# Replacements in a minibinder against Mom

The binder covers an exposed strand edge, the neighbouring loop and one side of a helix on the protein Mom from Phaeobacter inhibens.

Target sequence: MPTEKTVKIGVFEAGRFIGAVVFSRGATPRIGSPCGLEQVEVCELTRVALDNHKAPVTQIISEALAVLKALNPGLRLVISYAALEESHHGGIYQAGNWIYEGCVASHAFKDRDKLVHGRTMSLPIKRLGMTYAEYAKSLGFEQLPRVHLKRHKYLMPLDRKMRRQIEPLAKEYPDALPQDEKEVPA

Starting binder, 67 residues: MTPSSSARDNKKNNLFILRMWYDDDDDDDVKKVIEAIQKAYDESKGKSFSVSLPLSKGRSFKVKVSF

Here is the predicted structure of the unmutated complex.
């Protein structure tokens, strides 16, 4: 994966644009360190946005991964996170034979009526010409309210050696779990 | 520049997938690319086609799709 923030892969079905599959470098430069990978060897699948698709989502993701690998031959691993508030807790990743590594703690911020993950929050605020502190104060806070989340981490190896290397990390696929929610005092 | 996806025979779902761009700030460029691809596909009548167009900020887009 190059050092750029995102790569958008467009999906066309019978000549019509139906959506995109989005990959990114991840929230931190160390997203690959737990697997012994350098930053250029790993990326995150951050969004699958499809409209009126006829092909199965798993097929579309598989084709998008093939494109990503062809354009970025040094990539070895794709990571994706499923938030508990989404149905089936990563059902598309389970159907696609992604390896489940476990649950990780995460935080989101309440930006008015939205939950915004910390890794994506700085860009919208920066476009307004503000710092985080200035934006929070404009809404009446010293810090935006925080919500604790859990996310399911799924791994897709892009080559056989990588697959053998991470298979020992595999855990049983999860069922839906209630999400613990905590607020940090303002 | 090589196409990023394989085209399938005309009898089936013609699913093709290509890298559009890296920078998510260029929504107008993405729209131009989408429109150019759809037009080129329609004009090709299921045959190979190419798209080449300038984008904002001195960028360009070029792809060749083969069936």
């Amino acid at each position: 994966m190059p050092t750029e923030k995102t790569v958008k892969i467009g999906v066309f079905e019978a000549g019509r644009f139906i959506g995109a599959v989005v990959f990114s470098r991840g929230a931190t430069p160390r997203i690959g360190s737990p697997c012994g990978l350098e930053q250029v060897e790993v990326c995150e699948l951050t969004r699958v946005a499809l409209d009126n698709h006829k092909a199965p989502v798993t097929q579309i993701i598989s084709e998008a991964l093939a494109v990503l690998k062809a354009l970025n031959p040094g990539l070895r691993l794709v990571i994706s996170y499923a938030a508990l508030e989404e149905s089936h807790h990563g059902g598309i990743y389970q159907a696609g034979n992604w390896i489940y590594e476990g649950c990780v703690a995460s935080h989101a911020f309440k930006d008015r009526d939205k939950l915004v993950h910390g890794r994506t929050m700085s860009l919208p605020i920066k476009r307004l010409g503000m710092t985080y502190a200035e934006y929070a104060k404009s809404l009446g806070f010293e810090q935006l309210p925080r919500v604790h989340l859990k996310r399911h981490k799924y791994l897709m190896p892009l080559d056989r050696k990588m697959r053998r290397q991470i298979e020992p990390l595999a855990k049983e696929y999860p069922d839906a779990l209630p999400q613990d929610e905590k607020e940090v005092p303002a | 520049m090589t196409p990023s996806s394989s085209a399938r025979d005309n009898k089936k779902n013609n699913l093709f997938i290509l890298r559009m761009w890296y920078d998510d700030d260029d929504d107008d460029d993405v729209k131009k690319v989408i429109e150019a691809i759809q037009k080129a596909y329609d004009e090709s009548k299921g045959k190979s086609f190419s798209v080449s167009l300038p984008l904002s900020k001195g960028r360009s887009f070029k792809v060749k799709v083969s069936f």

The binder's second strand pairs with target Lys8, Gly10 and Phe12, while its first helix lies against target Phe12 and Ala14 to Phe17. Structures and outcomes are all computer predictions, with nothing measured in an assay. Each mutant is made from, and compared with, the template, meaning the best design so far.

## S6V and M20V

Binder Ser6, in the first strand, has no steady contact; Met20, in the second, makes a backbone hydrogen bond with target Lys8. How does binding shift, if at all, with these replacements?

Result: Predicted binding shifts upward, and this mutant becomes the template. Val20 packs against target Gly10 and Phe12, while Val6 shows no steady contact in this model. Valine suits strands, which may help at either position.

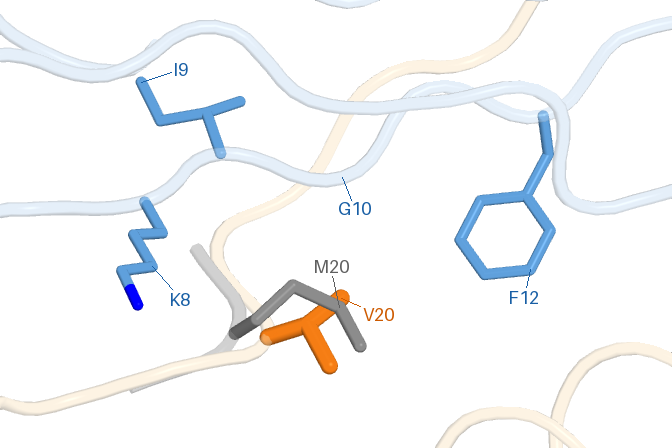
M20V beside target Lys8, Gly10 and Phe12, with the old side chain gray, the new one orange and target residues blue. In every panel, a dashed line is a polar contact in that particular model; a bond that most other predictions lack is treated as absent in the text.

## R19Y, Q38N and Y41D

Binder Arg19 touches target Val7 and Leu71. On the binder's helix, Gln38 meets target Phe12, Arg16 and Phe17, and Tyr41 covers Ala14 and Gly15. What do these replacements do to affinity?

Result: Predicted affinity decreases sharply, with no reliable pose. Shortening two helix side chains may strip away contacts, but the three effects cannot be separated.

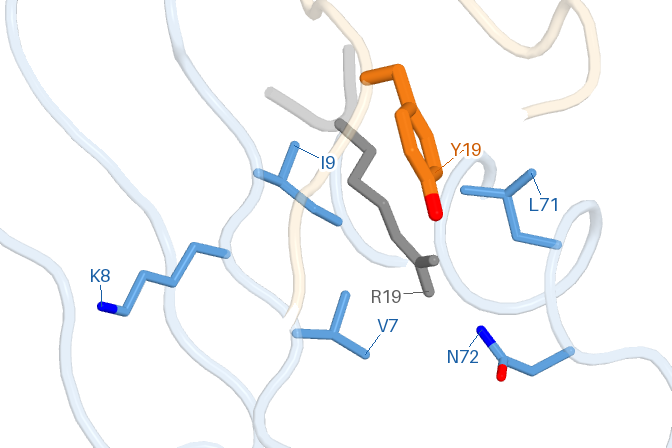
R19Y near target Val7, Leu71 and Asn72.

## V6I, L18M and I37N

Binder Val6 has no steady contact, Leu18 pairs with target Gly10, and both Leu18 and helix residue Ile37 touch target Phe12. What is the likely effect of replacing all three?

Result: A large loss in binding is predicted, and no dependable complex emerges. Polar asparagine beside the target's phenyl ring is one possible cause.

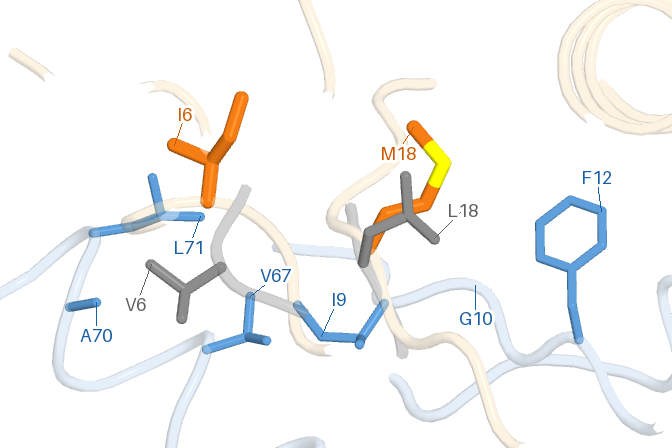
L18M and V6I with target Gly10, Phe12, Ala70 and Leu71.

## I17L

Binder Ile17 sits between the target's strand and helix, against Ile9, Val11, Ile60, Glu63 and Ala64. With leucine swapped in, does the binder hold on any differently?

Result: Yes, it is predicted to hold on better, and this becomes the template. Leu17 keeps all those neighbours except Ile60. Its different branching may fit this largely nonpolar groove more comfortably, though the contacts alone do not explain the gain.

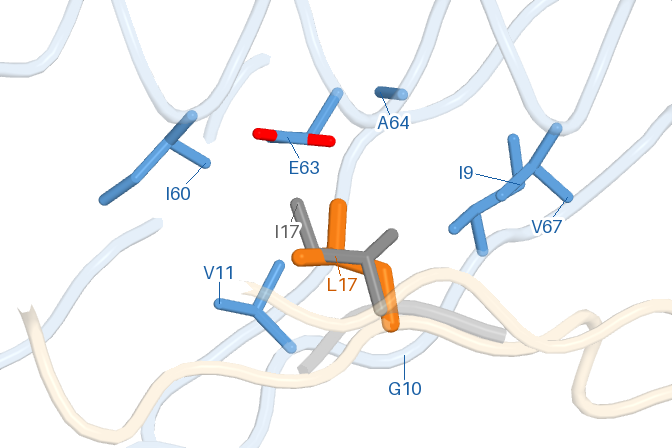
I17L among target Ile9, Val11, Ile60, Glu63 and Ala64.

## Y41F

Binder Tyr41 rests on target Ala14 and Gly15. Might removing its hydroxyl be expected to change binding?

Result: Yes, much poorer binding is expected. Phe41 touches only Gly15, and binder Gln38 loses a hydrogen bond to target Arg16. The shorter, wholly nonpolar side chain may cover this loop less well.

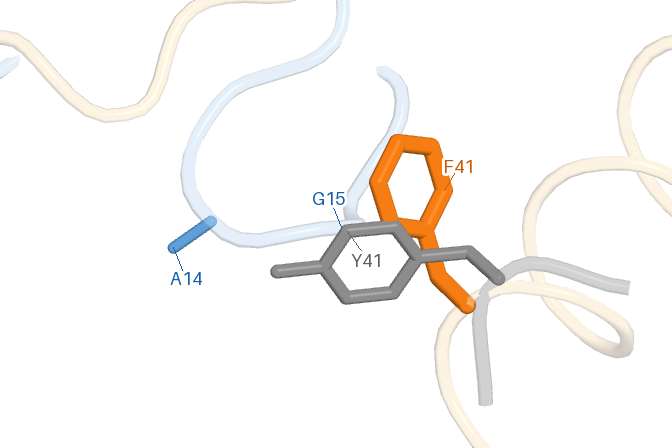
Y41F beside target Ala14 and Gly15.

## F16L and Q38E

Binder Phe16 pairs with and leans on target Phe12; Gln38 touches Phe12 and hydrogen-bonds with Arg16 and Phe17. Which way, if any, does binding shift with this mutant?

Result: Predicted binding barely shifts, so the template stays. Leu16 retains the backbone pairing without the packing. Glu38 loses the bond to Arg16 but keeps the other contacts, probably because it matches glutamine in length.

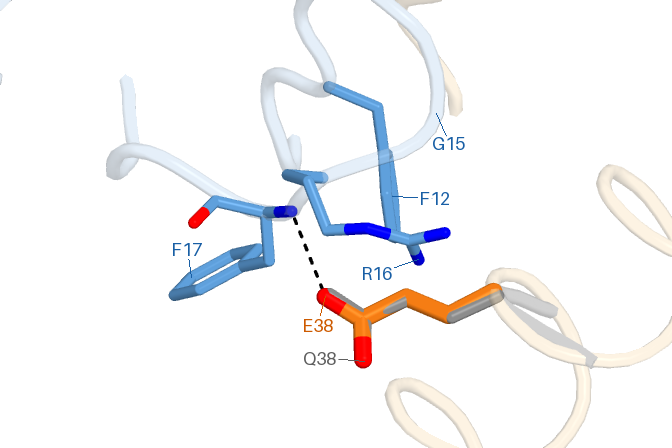
Q38E with target Phe12, Arg16 and Phe17.

## V20P and W21Y

In the template's pairing strand, Val20 only grazes target Lys8 and Gly10, and Trp21 has no steady contact. How do these replacements affect affinity?

Result: Predicted affinity falls steeply, and the binder cannot be placed with confidence. Proline lacks a backbone NH and distorts strands, making it the likelier cause, although neither replacement is tested alone.

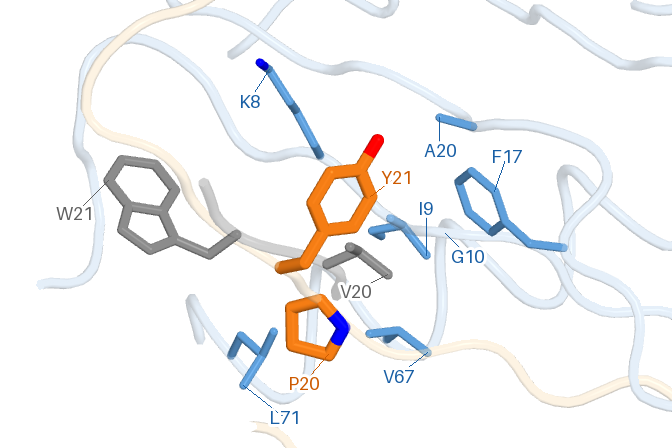
W21Y and V20P near target Lys8, Ile9 and Gly10.

## V20Q

Binder Val20 lightly brushes target Lys8 and Gly10. What is the likely effect of glutamine here?

Result: A large loss in binding is predicted. Gln20 touches target Val7 and Leu71 and hydrogen-bonds to Asn72, while binder Arg19 now pairs with Gly10 and loses its salt bridge to Glu4. The strand appears to slip out of alignment, which the new contacts seemingly cannot offset.

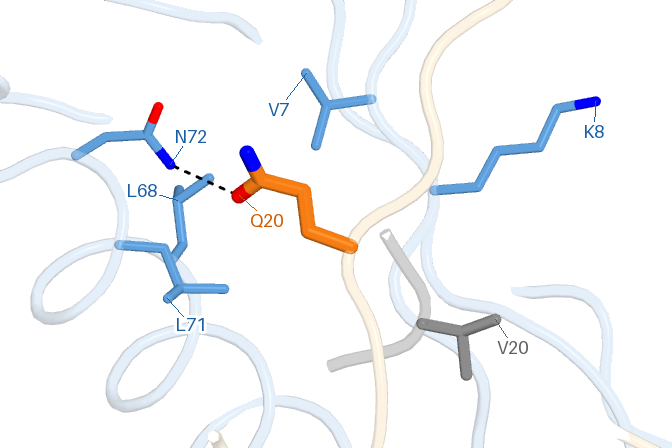
V20Q near target Val7, Leu71 and Asn72, with the old binder laid onto the new pose.

## V6T

In the current template, binder Val6 lies against Ala70 and Leu71 of the target helix. Does swapping in threonine alter the binder's hold?

Result: Not really; the predicted hold is about the same, and the template stays. Thr6 keeps both contacts, plausibly because it shares valine's branched shape.

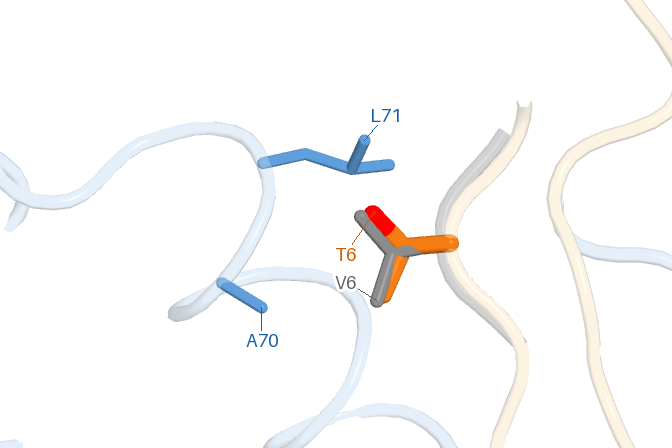
V6T against target Ala70 and Leu71.

## I34S, Y41Q and D42E

Along the binder's helix, Ile34 touches target Phe12 and Phe17, Tyr41 covers Ala14 and Gly15, and Asp42 forms a salt bridge with Arg16. Might this mutant be expected to bind differently?

Result: Yes, far poorer binding is expected. Ser34 still meets both rings, but Gln41 and Glu42 make no steady contact. Losing the loop cover and the salt bridge together may loosen the helix.

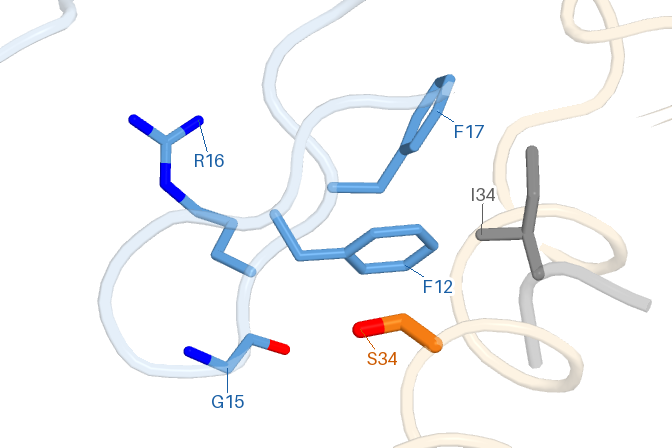
I34S beside target Phe12 and Phe17.

## Q38D and D42A

Binder Gln38 reaches target Phe12, Arg16 and Phe17, and Asp42 pairs with the charge of Arg16. How does binding respond to these replacements?

Result: Predicted binding shifts strongly downward. Asp38 scarcely reaches the two rings, and Ala42 loses the salt bridge. Since glutamate is tolerated at 38 in an earlier mutant, length may matter more there than charge, though D42A could also be responsible.

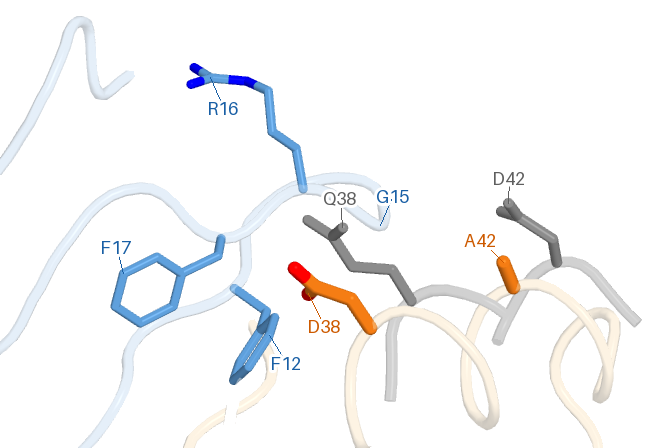
Q38D and D42A near target Phe12, Arg16 and Phe17.

## R8Y, F16L and L17R

Binder Arg8 forms a salt bridge with target Glu63 and touches Ala66 and Val67. Phe16 pairs with target Phe12, and Leu17 fills the groove by Ile9 and Val11. What happens to affinity when all three change?

Result: Predicted affinity decreases greatly, without a trustworthy pose. Leucine at 16 is tolerated earlier, so suspicion falls on removing the salt bridge or putting a charge in the groove.

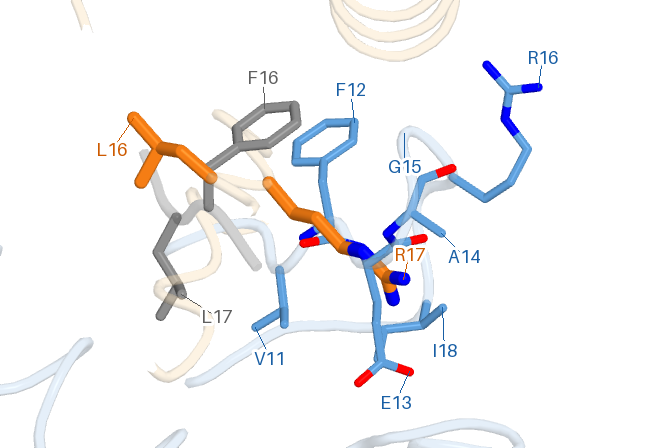
L17R and F16L near target Val11 and Phe12, with the mutant laid onto the earlier design's pose.

## L17R

Binder Leu17 contacts target Ile9, Val11, Glu63 and Ala64. What is the likely effect of arginine alone?

Result: A large loss in binding is predicted, again with no reliable pose. This replacement is enough by itself: despite nearby Glu63, the groove probably cannot bury a long, charged side chain.

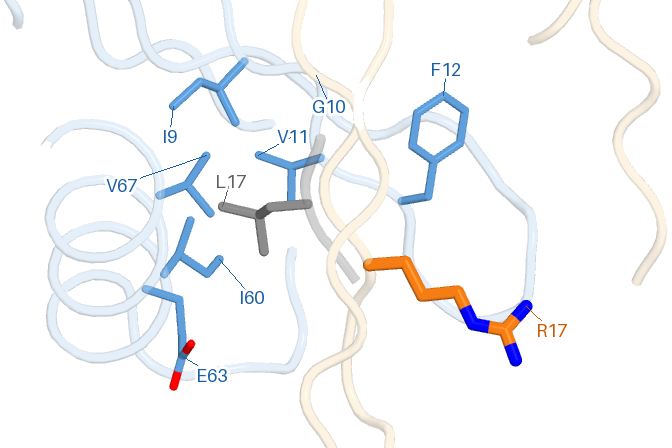
L17R among target Ile9, Val11, Ile60 and Glu63.

## Y41W

Binder Tyr41 lies over target Ala14 and Gly15. If tryptophan takes its place, does the binder hold on differently?

Result: Not really; the predicted hold is similar, and the template stays. Trp41 keeps both contacts, so the hydroxyl itself is dispensable. Tyrosine and tryptophan both reach farther than phenylalanine and carry a polar group, either of which may matter.

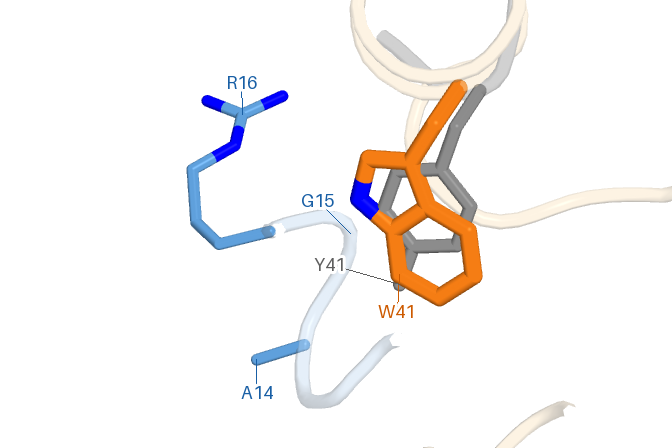
Y41W over target Ala14 and Gly15.

## F16L, L18V and W21G

Binder Phe16 and Leu18 pair with target Phe12 and Gly10 respectively, and both side chains touch Phe12. Trp21 has no steady contact. Might these replacements be expected to change binding?

Result: Yes, it should bind better by prediction, and this mutant becomes the template. Leu16 and Val18 keep their pairing, though Val18 no longer touches Phe12, and Gly21 adds a backbone hydrogen bond with target Lys8. Smaller side chains may let the strands close together, but no single replacement can be credited.

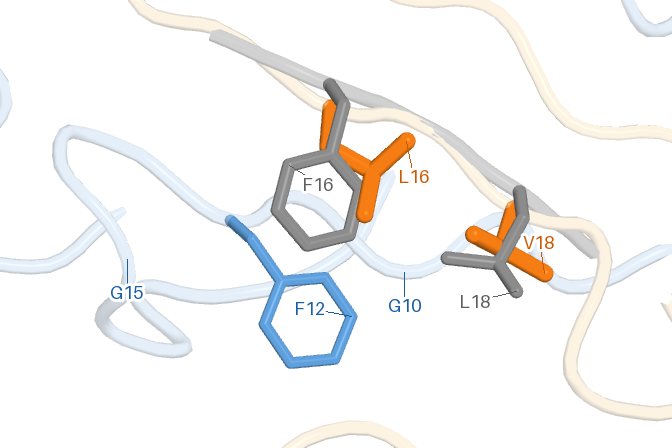
F16L and L18V beside target Gly10 and Phe12.

## L16D, G21N and Y22D

Binder Leu16 pairs with and packs against target Phe12, Gly21 pairs with Lys8, and Tyr22 touches Glu4. Does binding shift with this mutant?

Result: Predicted binding shifts far downward, and no convincing pose remains. Aspartate is a poor strand former and would bring charge beside both Phe12 and the acidic Glu4; asparagine may also contribute.

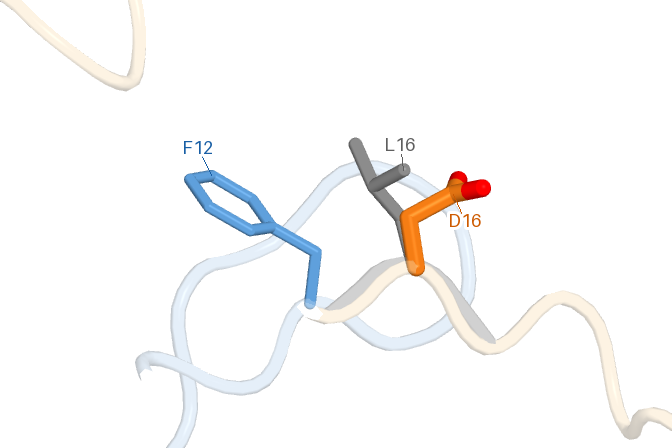
L16D beside target Phe12.

## D9A, L15Y and I37A

Binder Asp9 grazes target Glu63, Leu15 touches Glu13, Ala55 and Ile60, and Ile37 meets Phe12. What effect do these replacements have on affinity?

Result: There is no discernible effect on predicted affinity, so the template stays. Tyr15 hydrogen-bonds with target Gln59 and Glu63, Ala37 still touches Phe12, and Ala9 has no steady contact. Binder Asn10 loses its bond to Glu63, so gains and losses may cancel.

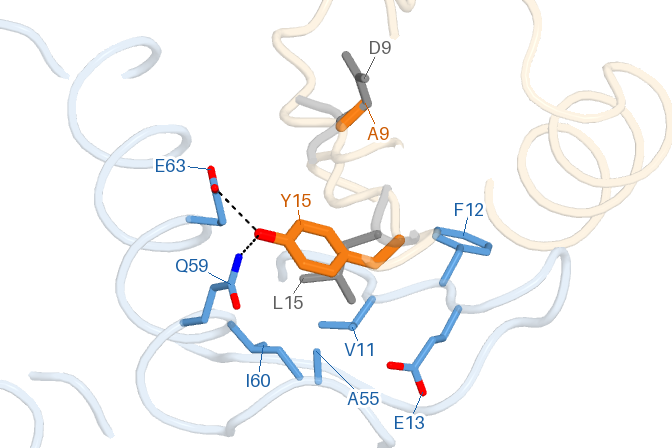
L15Y and D9A near target Glu13, Ala55, Gln59 and Glu63.

## The best design

The best design carries S6V, F16L, I17L, L18V, M20V and W21G. Its modelled interface is confident, and it is predicted to bind far better than the starting binder.

Final sequence: MTPSSVARDNKKNNLLLVRVGYDDDDDDDVKKVIEAIQKAYDESKGKSFSVSLPLSKGRSFKVKVSF

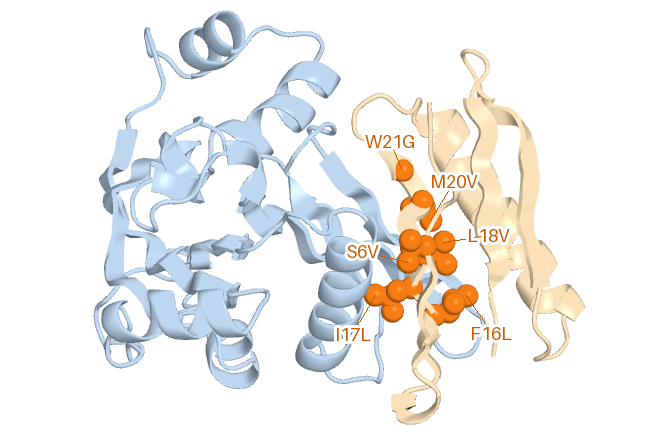
The final complex, with the target pale blue, the binder pale orange and side chains that differ from the start as orange spheres.

## What does this target want from a binder?

The predictions favor an unbroken strand, with binder positions 14, 16, 18, 20 and 21 pairing with target Ala14, Phe12, Gly10 and Lys8. Modest nonpolar side chains suit 16, 18 and 20, and the best design has glycine at 21. Leucine is preferred at 17, in the groove beside target Ile9 and Val11. Against the target helix, valine or threonine serves at 6, and Arg8 supplies a salt bridge to Glu63.

On the binder's helix, the models favor nonpolar contact with target Phe12 and Phe17 from positions 37 and 34, the reach of glutamine or glutamate at 38, and tyrosine or tryptophan at 41.

The clearest things to avoid are arginine at 17, glutamine at 20 and phenylalanine at 41. Proline or aspartate in the pairing strand and shorter side chains at 38 also look unfavorable, although that evidence comes only from combined replacements.